# Shaping a nanobody against a LysR-type helix-turn-helix protein

How can a binder cover oily side chains while accommodating the charges among them? That is the problem at this largely helical site on an HTH LysR-type domain-containing protein from Enterobacterales, where leucines and aromatic rings lie beside arginines.

Target sequence: MKRPDYRTLQALDAVIRERGFERAAQKLCITQSAVSQRIKQLENMFGQPLLVRTVPPRPTEQGQKLLALLRRLNCWRKSGWAMNKPARRRCCCRWR

Starting nanobody (VHH): QVQLQESGGGLVQPGGSLRLSCIASGRTDGIDISGWFRQVPGKERTFVSGILWIFGITYYVNSVKGRFTISRDRAKNTVYLQMNSLKPEDTAVYYCAAFHAEDDADYWGQGTQVTVSS

In silico complex, binder last:
């Protein structure tokens, strides 16, 4: 099965948040080439670029959409509460 | 807007298998993420697995990784959870969830009981 998993999304997010491939690799405790491979795998599945290699790297429009979905999935991963409060438009990971 | 209906729960022995289904109806072309949660009586509903519809990117919590497989059938608007090597600890009500990004809202099914007991 060639489908990328959650780690490929994490790599994209880390490159944007850490403003670089080297810092993303350090944050994820993997090599820069592994970060690049994960992002390339994701872009191959998407069929188009998900980031622009400016300084710092920036997401494309499609990269932004995918990162928004990752944020929602992260809220689900951490959710044990607020199932019946969707109108609170904030990420559930901030609840207590 | 979006209605979800689970099926496939039941009673199974430890080590057995079940396949849950979640059929979506309504405004289904805007569903971006589907997933499964489970709830044990007296405890909060917890995340089990998720899938991004457009790419098939999956996530599993550690306790089910390698045993459970989430998948989707776009033509049928259905999400599946194949549960193998079931343990008594997997006993719970399983809920299907869908995130509709345009609505900025989660939708939920009614739940299906899974019981793993010898």
């Amino acid at each position: 099965m060639k489908r990328p998993d959650y780690r490929t999304l994490q790599a994209l997010d880390a490159v944007i948040r850490e403003r670089g491939f080297e810092r993303a690799a350090q944050k994820l405790c993997i090599t820069q080439s592994a970060v690049s491979q994960r992002i390339k795998q994701l872009e191959n599945m998407f069929g188009q670029p998900l980031l622009v290699r400016t300084v710092p790297p920036r997401p494309t429009e499609q990269g932004q959409k995918l990162l928004a979905l990752l944020r929602r999935l992260n809220c689900w991963r951490k959710s044990g509460w607020a199932m019946n409060k969707p109108a609170r438009r904030r990420c559930c990971c901030r609840w207590r | 807007q979006v209605q979800l209906q689970e099926s496939g729960g039941g009673l199974v022995q430890p080590g057995g298998s079940l396949r849950l289904s979640c059929i979506a109806s309504g405004r289904t072309d805007g569903i971006d993420i589907s997933g499964w949660f489970r709830q044990v009586p007296g405890k909060e509903r917890t995340f089990v697995s998720g899938i991004l519809w457009i790419f098939g990117i999956t996530y599993y919590v550690n306790s089910v990784k390698g045993r459970f497989t989430i998948s989707r059938d776009r033509a049928k608007n259905t999400v599946y959870l194949q549960m193998n090597s079931l343990k008594p600890e997997d006993t719970a009500v399983y809920y299907c969830a869908a995130f509709h990004a345009e609505d900025d809202a989660d939708y939920w099914g009614q739940g299906t009981q899974v019981t793993v007991s010898s």

All structures and binding effects described here are computed, not measured. Numbering runs sequentially along each chain, without an antibody numbering scheme. Each candidate is built from and compared with the template, the best design so far.

## Ser34→Ala/Thr58→Ser

What comes of trimming one small side chain each in CDR1 and CDR2?

Prediction: The candidate is level with the template by the score and is not kept. Binder position 34 only grazes target Trp76 either way, and Ser58 gives up a marginal contact with target Tyr6. Neither trimmed group seems important.

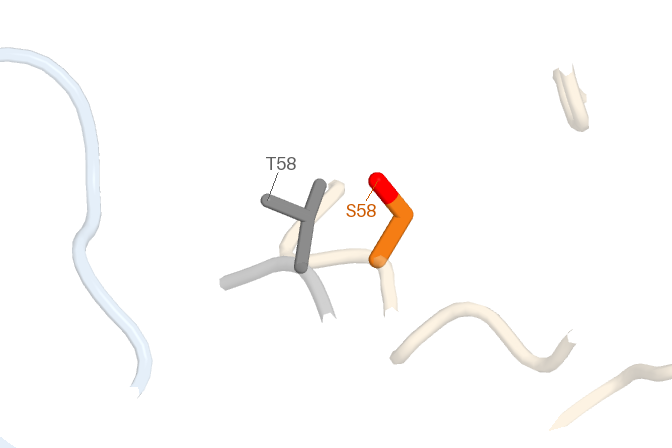
Thr58→Ser, with no target residue near enough to draw; close-ups show old side chains gray, new ones orange and target residues blue. The close-ups each come from a single predicted structure, whose polar contacts are dashed; the discussion ignores those that don't recur across predictions.

## Ser34→Asp/Asp106→Tyr

What if CDR1 gains an acid while CDR3 trades one for a ring?

Prediction: By the score this is inferior, so the template stays. Asp34 still only grazes target Trp76. Tyr106 keeps the hydrogen bond and packing there but loses the salt bridge to target Arg72. The pose shifts and binder Asp104 takes over that bridge, apparently without fully compensating.

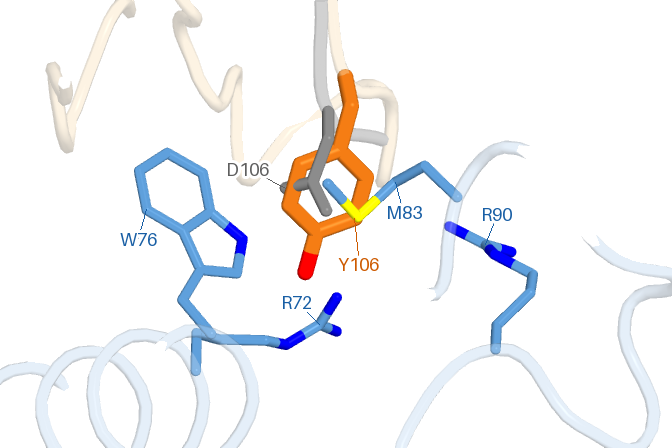
Asp106→Tyr with target Arg72, Trp76, Met83 and Arg90.

## Gly35→Trp/Ala98→Val

How does extra bulk fare at two small residues in CDR1 and CDR3?

Prediction: It is far inferior by the score and is discarded. Both original residues lie at the edge of contact with target Trp76. No reliable pose emerges for the candidate, so crowding is only a possible explanation.

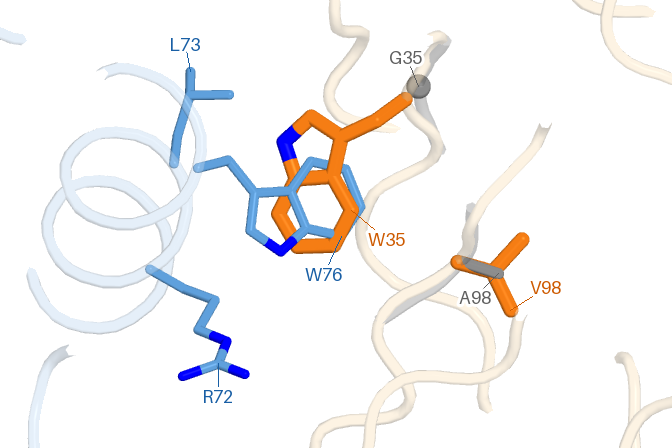
Gly35→Trp/Ala98→Val laid onto the template's pose, with target Arg72, Leu73 and Trp76.

## Ile33→Leu/Leu52→Ile

Does it matter where two hydrophobic side chains in CDR1 and CDR2 branch?

Prediction: This pair is superior by the score and becomes the template. Leu33 keeps target Arg72, Leu73 and Trp76 but releases Leu69, which binder position 52 still covers. Binder Arg72, in the framework, no longer sits near the like-charged target Arg3, but that also happened without benefit in the first candidate. A better shape fit is plausible, though the contacts do not establish it.

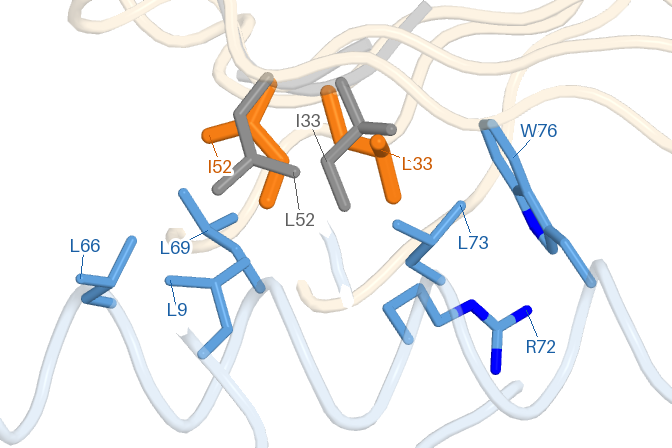
Ile33→Leu/Leu52→Ile with target Leu69, Arg72, Leu73 and Trp76.

## Leu33→Ile/Phe55→Leu

What happens when isoleucine returns to CDR1 and CDR2 loses a ring?

Prediction: The score is essentially unchanged, and the template stands. Ile33 regains target Leu69. Leu55 rests against target Met45 and Phe46 as phenylalanine did, without the backbone hydrogen bond to Arg3. This patch does not seem to require an aromatic partner.

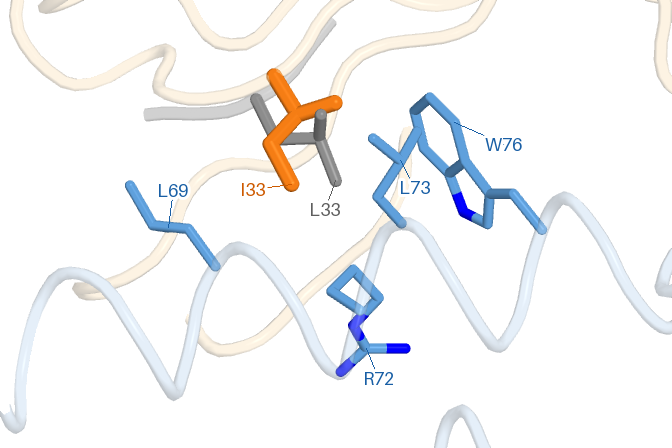
Leu33→Ile beside target Leu69, Arg72, Leu73 and Trp76.

## Phe55→Ile/Tyr59→Asn

How do smaller replacements for two CDR2 aromatics compare?

Prediction: They prove superior by the score, and both are carried forward. Ile55 holds target Phe46 while losing Met45 and the hydrogen bond to Arg3. Asn59 retains target Tyr6 and Arg77 and adds a hydrogen bond to the latter, while binder Ile57 also reaches Tyr6. An amide suits arginine's hydrogen-bond donors, but either substitution could account for the gain.

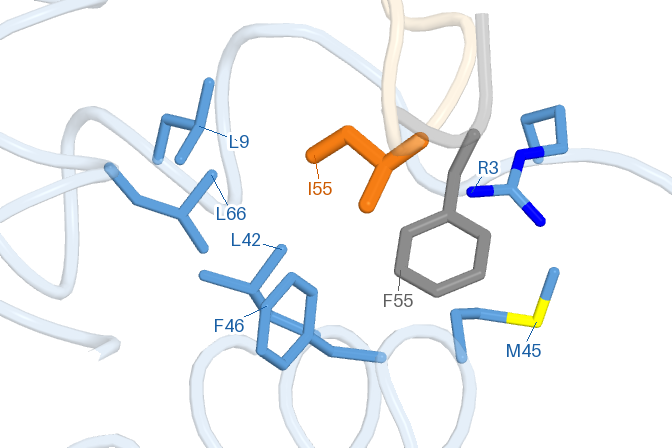
Phe55→Ile with target Arg3, Met45, Phe46 and Leu66.

## Gly35→Asp/Ile54→Lys

What follows from an acid in CDR1 and a base in CDR2?

Prediction: A far inferior score rules the pair out. Lys54 still lies against target Phe46, and Asp35 only brushes target Leu73 and Trp76. The pose shifts, however: binder Leu33 and Ala97 leave Trp76, and Asn59 loses its hydrogen bond to target Arg77. Placing charges beside nonpolar surface probably carries a cost.

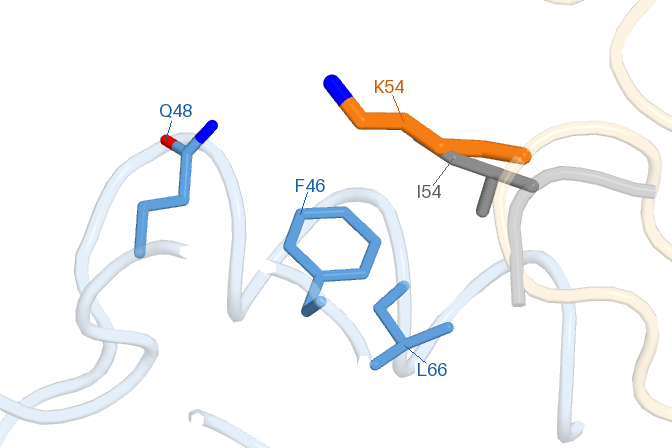
Ile54→Lys with target Phe46, Gln48 and Leu66.

## Ser34→Trp/Ile57→Glu

What about a large ring in CDR1 with a carboxylate in CDR2?

Prediction: The candidate is far inferior by the score and is dropped. Trp34, like serine, scarcely meets target Trp76. Glu57 hydrogen-bonds to the backbone of target Tyr6 but loses Pro4 and Leu9 while staying beside the acidic Asp5. Lost hydrophobic packing may outweigh the new bond.

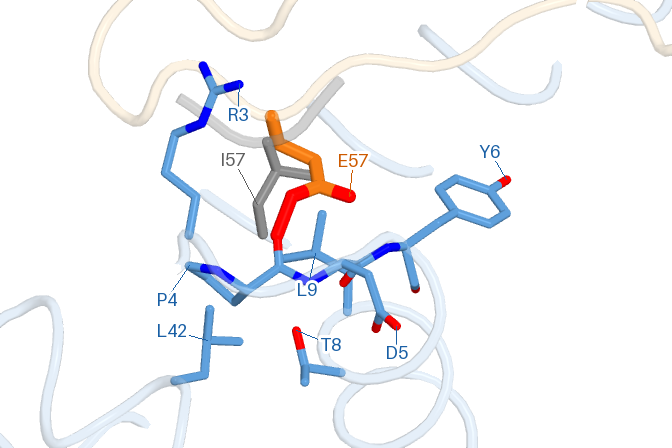
Ile57→Glu among target Pro4, Asp5, Tyr6 and Leu9.

## Leu33→Ser/Gly35→Pro

How does CDR1 respond to serine and proline?

Prediction: By the score it fares badly, far inferior to the template, which remains. The complex cannot be modelled with confidence. Serine removes the bulk that met target Arg72, Leu73 and Trp76, and proline restricts the backbone; either could be responsible.

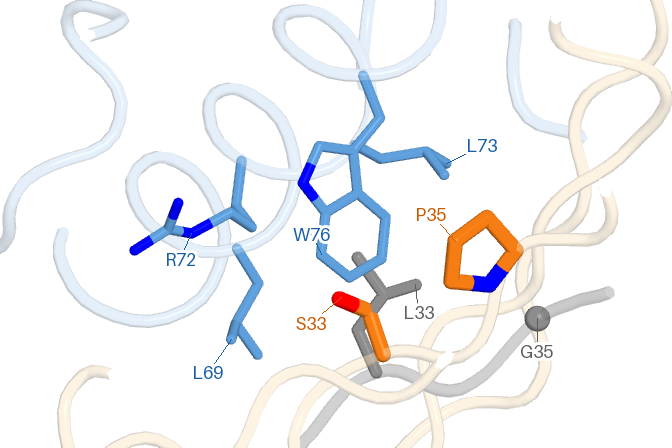
Leu33→Ser/Gly35→Pro with target Leu69, Arg72, Leu73 and Trp76.

## Ile57→Phe/Asn59→Ile/Phe99→Glu

Suppose CDR2 gains nonpolar bulk and CDR3 gains a charge?

Prediction: The result is inferior by the score and is set aside. In a shifted pose, Phe57 adds target Leu70 and Leu73, while Ile59 loses target Tyr6 and the hydrogen bond to Arg77. Glu99 forms a salt bridge with target Arg72 but gives up Leu69 and Trp76, and binder Asp106 also leaves Trp76. Uncovering that tryptophan may cost more than the additions return.

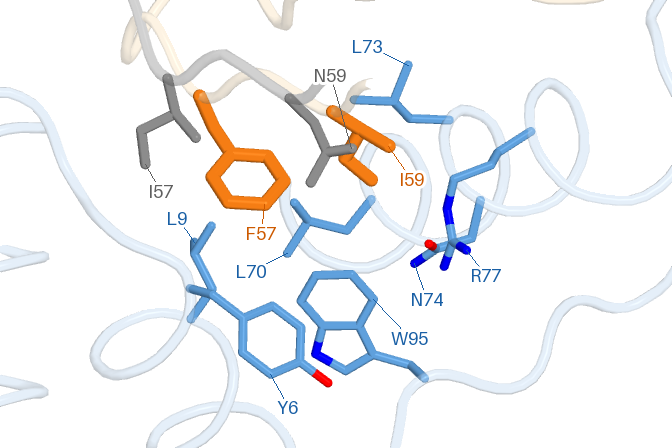
Ile57→Phe/Asn59→Ile with target Tyr6, Leu70, Leu73 and Arg77.

## Leu33→Glu/Gly50→Leu

What if a CDR1 leucine turns acidic and a CDR2 glycine grows?

Prediction: This scores as far inferior, leaving the template in place. Leu33 and, faintly, Gly50 both touched target Leu73. With no trustworthy new pose, buried charge and crowding remain guesses.

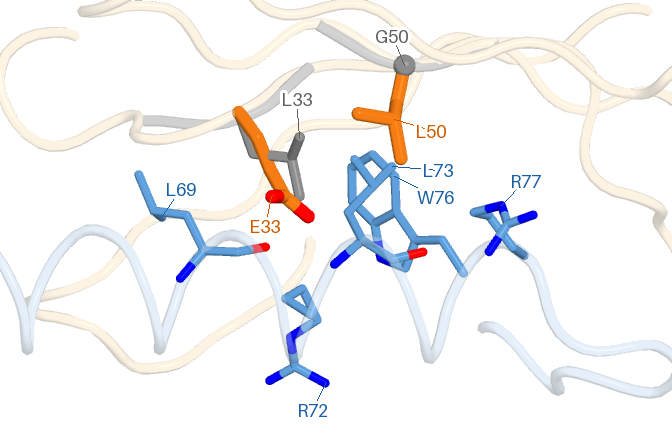
Leu33→Glu/Gly50→Leu laid onto the template's pose, with target Arg72, Leu73 and Trp76.

## Ile55→Leu/Ile57→Arg/Asn59→Phe

How does CDR2 do with an isomer swap, a positive charge and a ring?

Prediction: The trio is far inferior by the score and is not adopted. Leu55 keeps target Phe46. Arg57 abandons target Pro4, Asp5, Tyr6 and Leu9 and lies near Arg3, where repulsion is likely. Phe59 exchanges target Tyr6 and Arg77, hydrogen bond included, for Leu73.

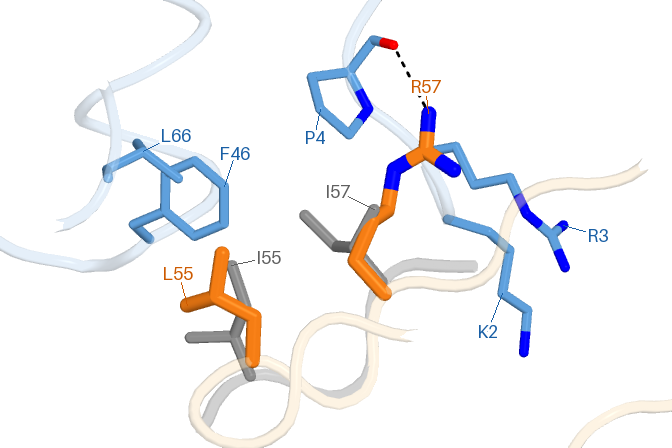
Ile55→Leu/Ile57→Arg, with the old binder laid onto the new pose, near target Arg3, Pro4 and Phe46.

## Trp53→Gln/Ala101→Leu/Ala105→Ile

What results from replacing a CDR2 tryptophan and enlarging two CDR3 alanines?

Prediction: Superior by the score, this candidate becomes the template. Ala101 only skimmed target Leu69, whereas Leu101 settles against both Leu69 and Lys65. Binder position 53 makes no lasting contact before or after, and position 105 loses a faint one with target Arg72. The leucine's reach is a plausible contributor, though it is not tested alone.

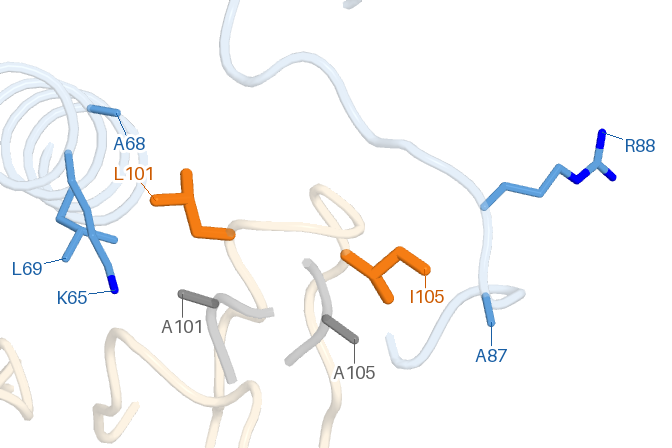
Ala101→Leu/Ala105→Ile with target Lys65, Ala68 and Leu69.

## Leu33→Pro/Gly50→Lys/Ile57→Pro

What do two prolines and a lysine do across CDR1 and CDR2?

Prediction: They yield a far inferior score and are rejected. No dependable pose is found. The prolines replace side chains that covered target Leu73, Trp76, Pro4 and Leu9, and lysine may not fit where glycine sat, but the cause is unresolved.

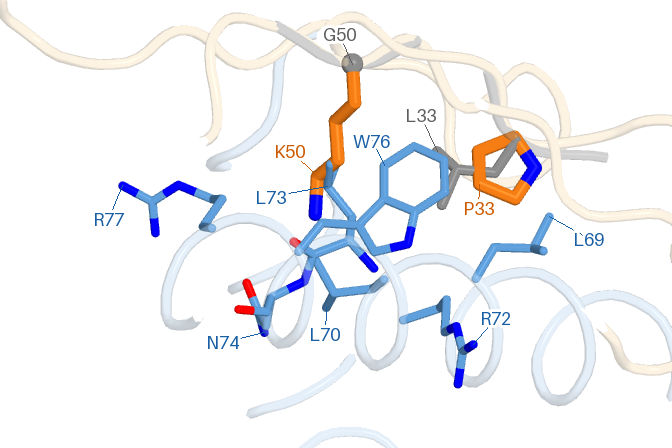
Leu33→Pro/Gly50→Lys laid onto the template's pose, with target Leu69, Leu73 and Trp76.

## Leu33→Ile/Phe99→Asp

How does isoleucine in CDR1 combine with aspartate in CDR3?

Prediction: The combination is inferior by the score, so the template holds. Ile33 again adds target Leu69. Asp99 loses that leucine while forming salt bridges with target Arg72 and Arg90. Since Ile33 appeared earlier in a neutral candidate, the missing ring is the likelier cause.

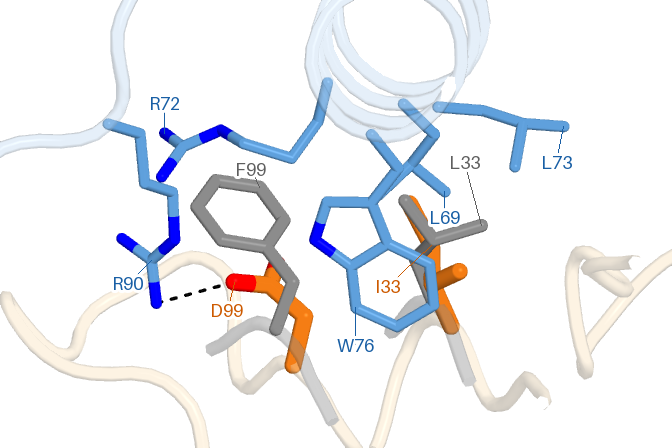
Leu33→Ile/Phe99→Asp with target Leu69, Arg72, Trp76 and Arg90.

## Phe99→Arg/Asp106→Asn

What happens when CDR3 becomes more positive?

Prediction: By the score the candidate is inferior and goes no further. Arg99 loses target Leu69 and Trp76 and brings a like charge beside target Arg72, whose salt bridge to position 106 disappears. Binder Leu101 also loses its packing. New contacts with the target's tail, Arg94 to Arg96, apparently fail to compensate.

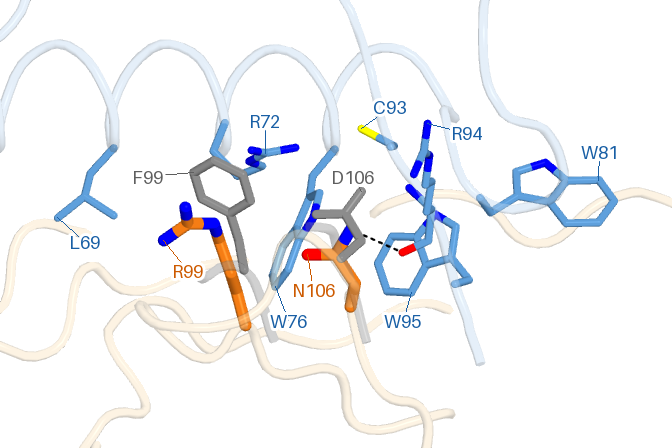
Phe99→Arg/Asp106→Asn with target Arg72, Trp76, Arg94 and Trp95.

## Leu33→Ser/Asp106→Asn

And if that CDR3 asparagine is paired with serine in CDR1?

Prediction: The template stays, as this pair is far inferior by the score. Ser33 merely brushes target Leu69 and Trp76, where leucine packed against Arg72, Leu73 and Trp76. Asn106 still hydrogen-bonds to target Trp76 but lacks the salt bridge. Both losses may contribute.

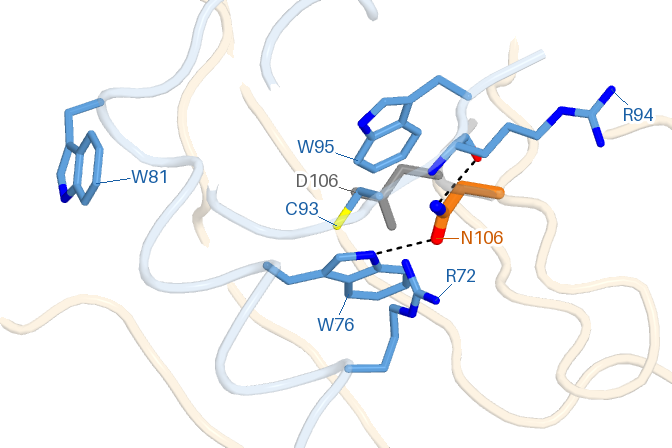
Asp106→Asn with target Arg72, Trp76, Arg94 and Trp95.

## Leu33→Phe/Ile54→Leu/Asn59→Tyr

How do rings in CDR1 and CDR2 fare alongside an isomer swap?

Prediction: They are far inferior by the score and are not retained. Phe33 and Leu54 keep their predecessors' partners, and Tyr59 keeps the hydrogen bond to target Arg77 while adding Leu73. The contacts do not explain the drop.

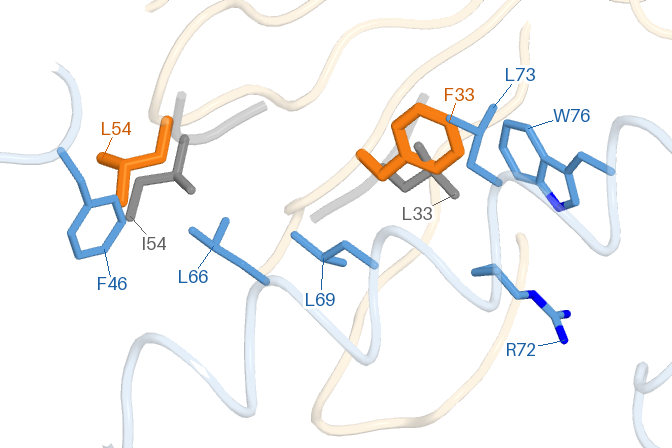
Leu33→Phe/Ile54→Leu with target Phe46, Arg72, Leu73 and Trp76.

## What does this target want from a binder?

The best design carries Ile33→Leu/Leu52→Ile/Trp53→Gln/Phe55→Ile/Tyr59→Asn/Ala101→Leu/Ala105→Ile. It is far superior to the start by the score, and its interface is confidently predicted.

Final sequence: QVQLQESGGGLVQPGGSLRLSCIASGRTDGIDLSGWFRQVPGKERTFVSGIIQIIGITNYVNSVKGRFTISRDRAKNTVYLQMNSLKPEDTAVYYCAAFHLEDDIDYWGQGTQVTVSS

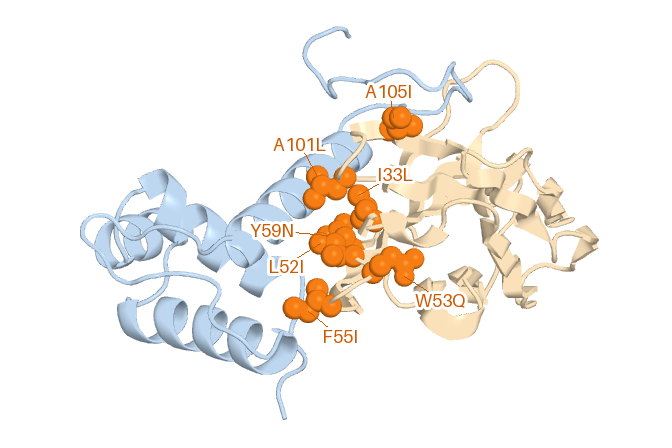
The whole final complex, target pale blue and binder pale orange, with side chains that differ from the start as orange spheres.

The predictions favor a hydrophobic cover over target Leu69, Leu73 and Trp76, supplied by binder Leu33, Ile52, Phe99 and Leu101 with framework Phe37 and Phe47. They also favor branched aliphatic residues at binder positions 54 and 55, against target Phe46, and at 57, against target Pro4 and Leu9. Polar partners complete the interface: binder Asn59 for target Arg77, and binder Asp106 for target Arg72 and Trp76.

Because substitutions came in groups, the cautions are inferences. The predictions favor keeping binder Gly35 and Gly50, using leucine or isoleucine at 33, retaining the acid at 106, and avoiding charge at 54, 57 and 99, even where it offers a new salt bridge.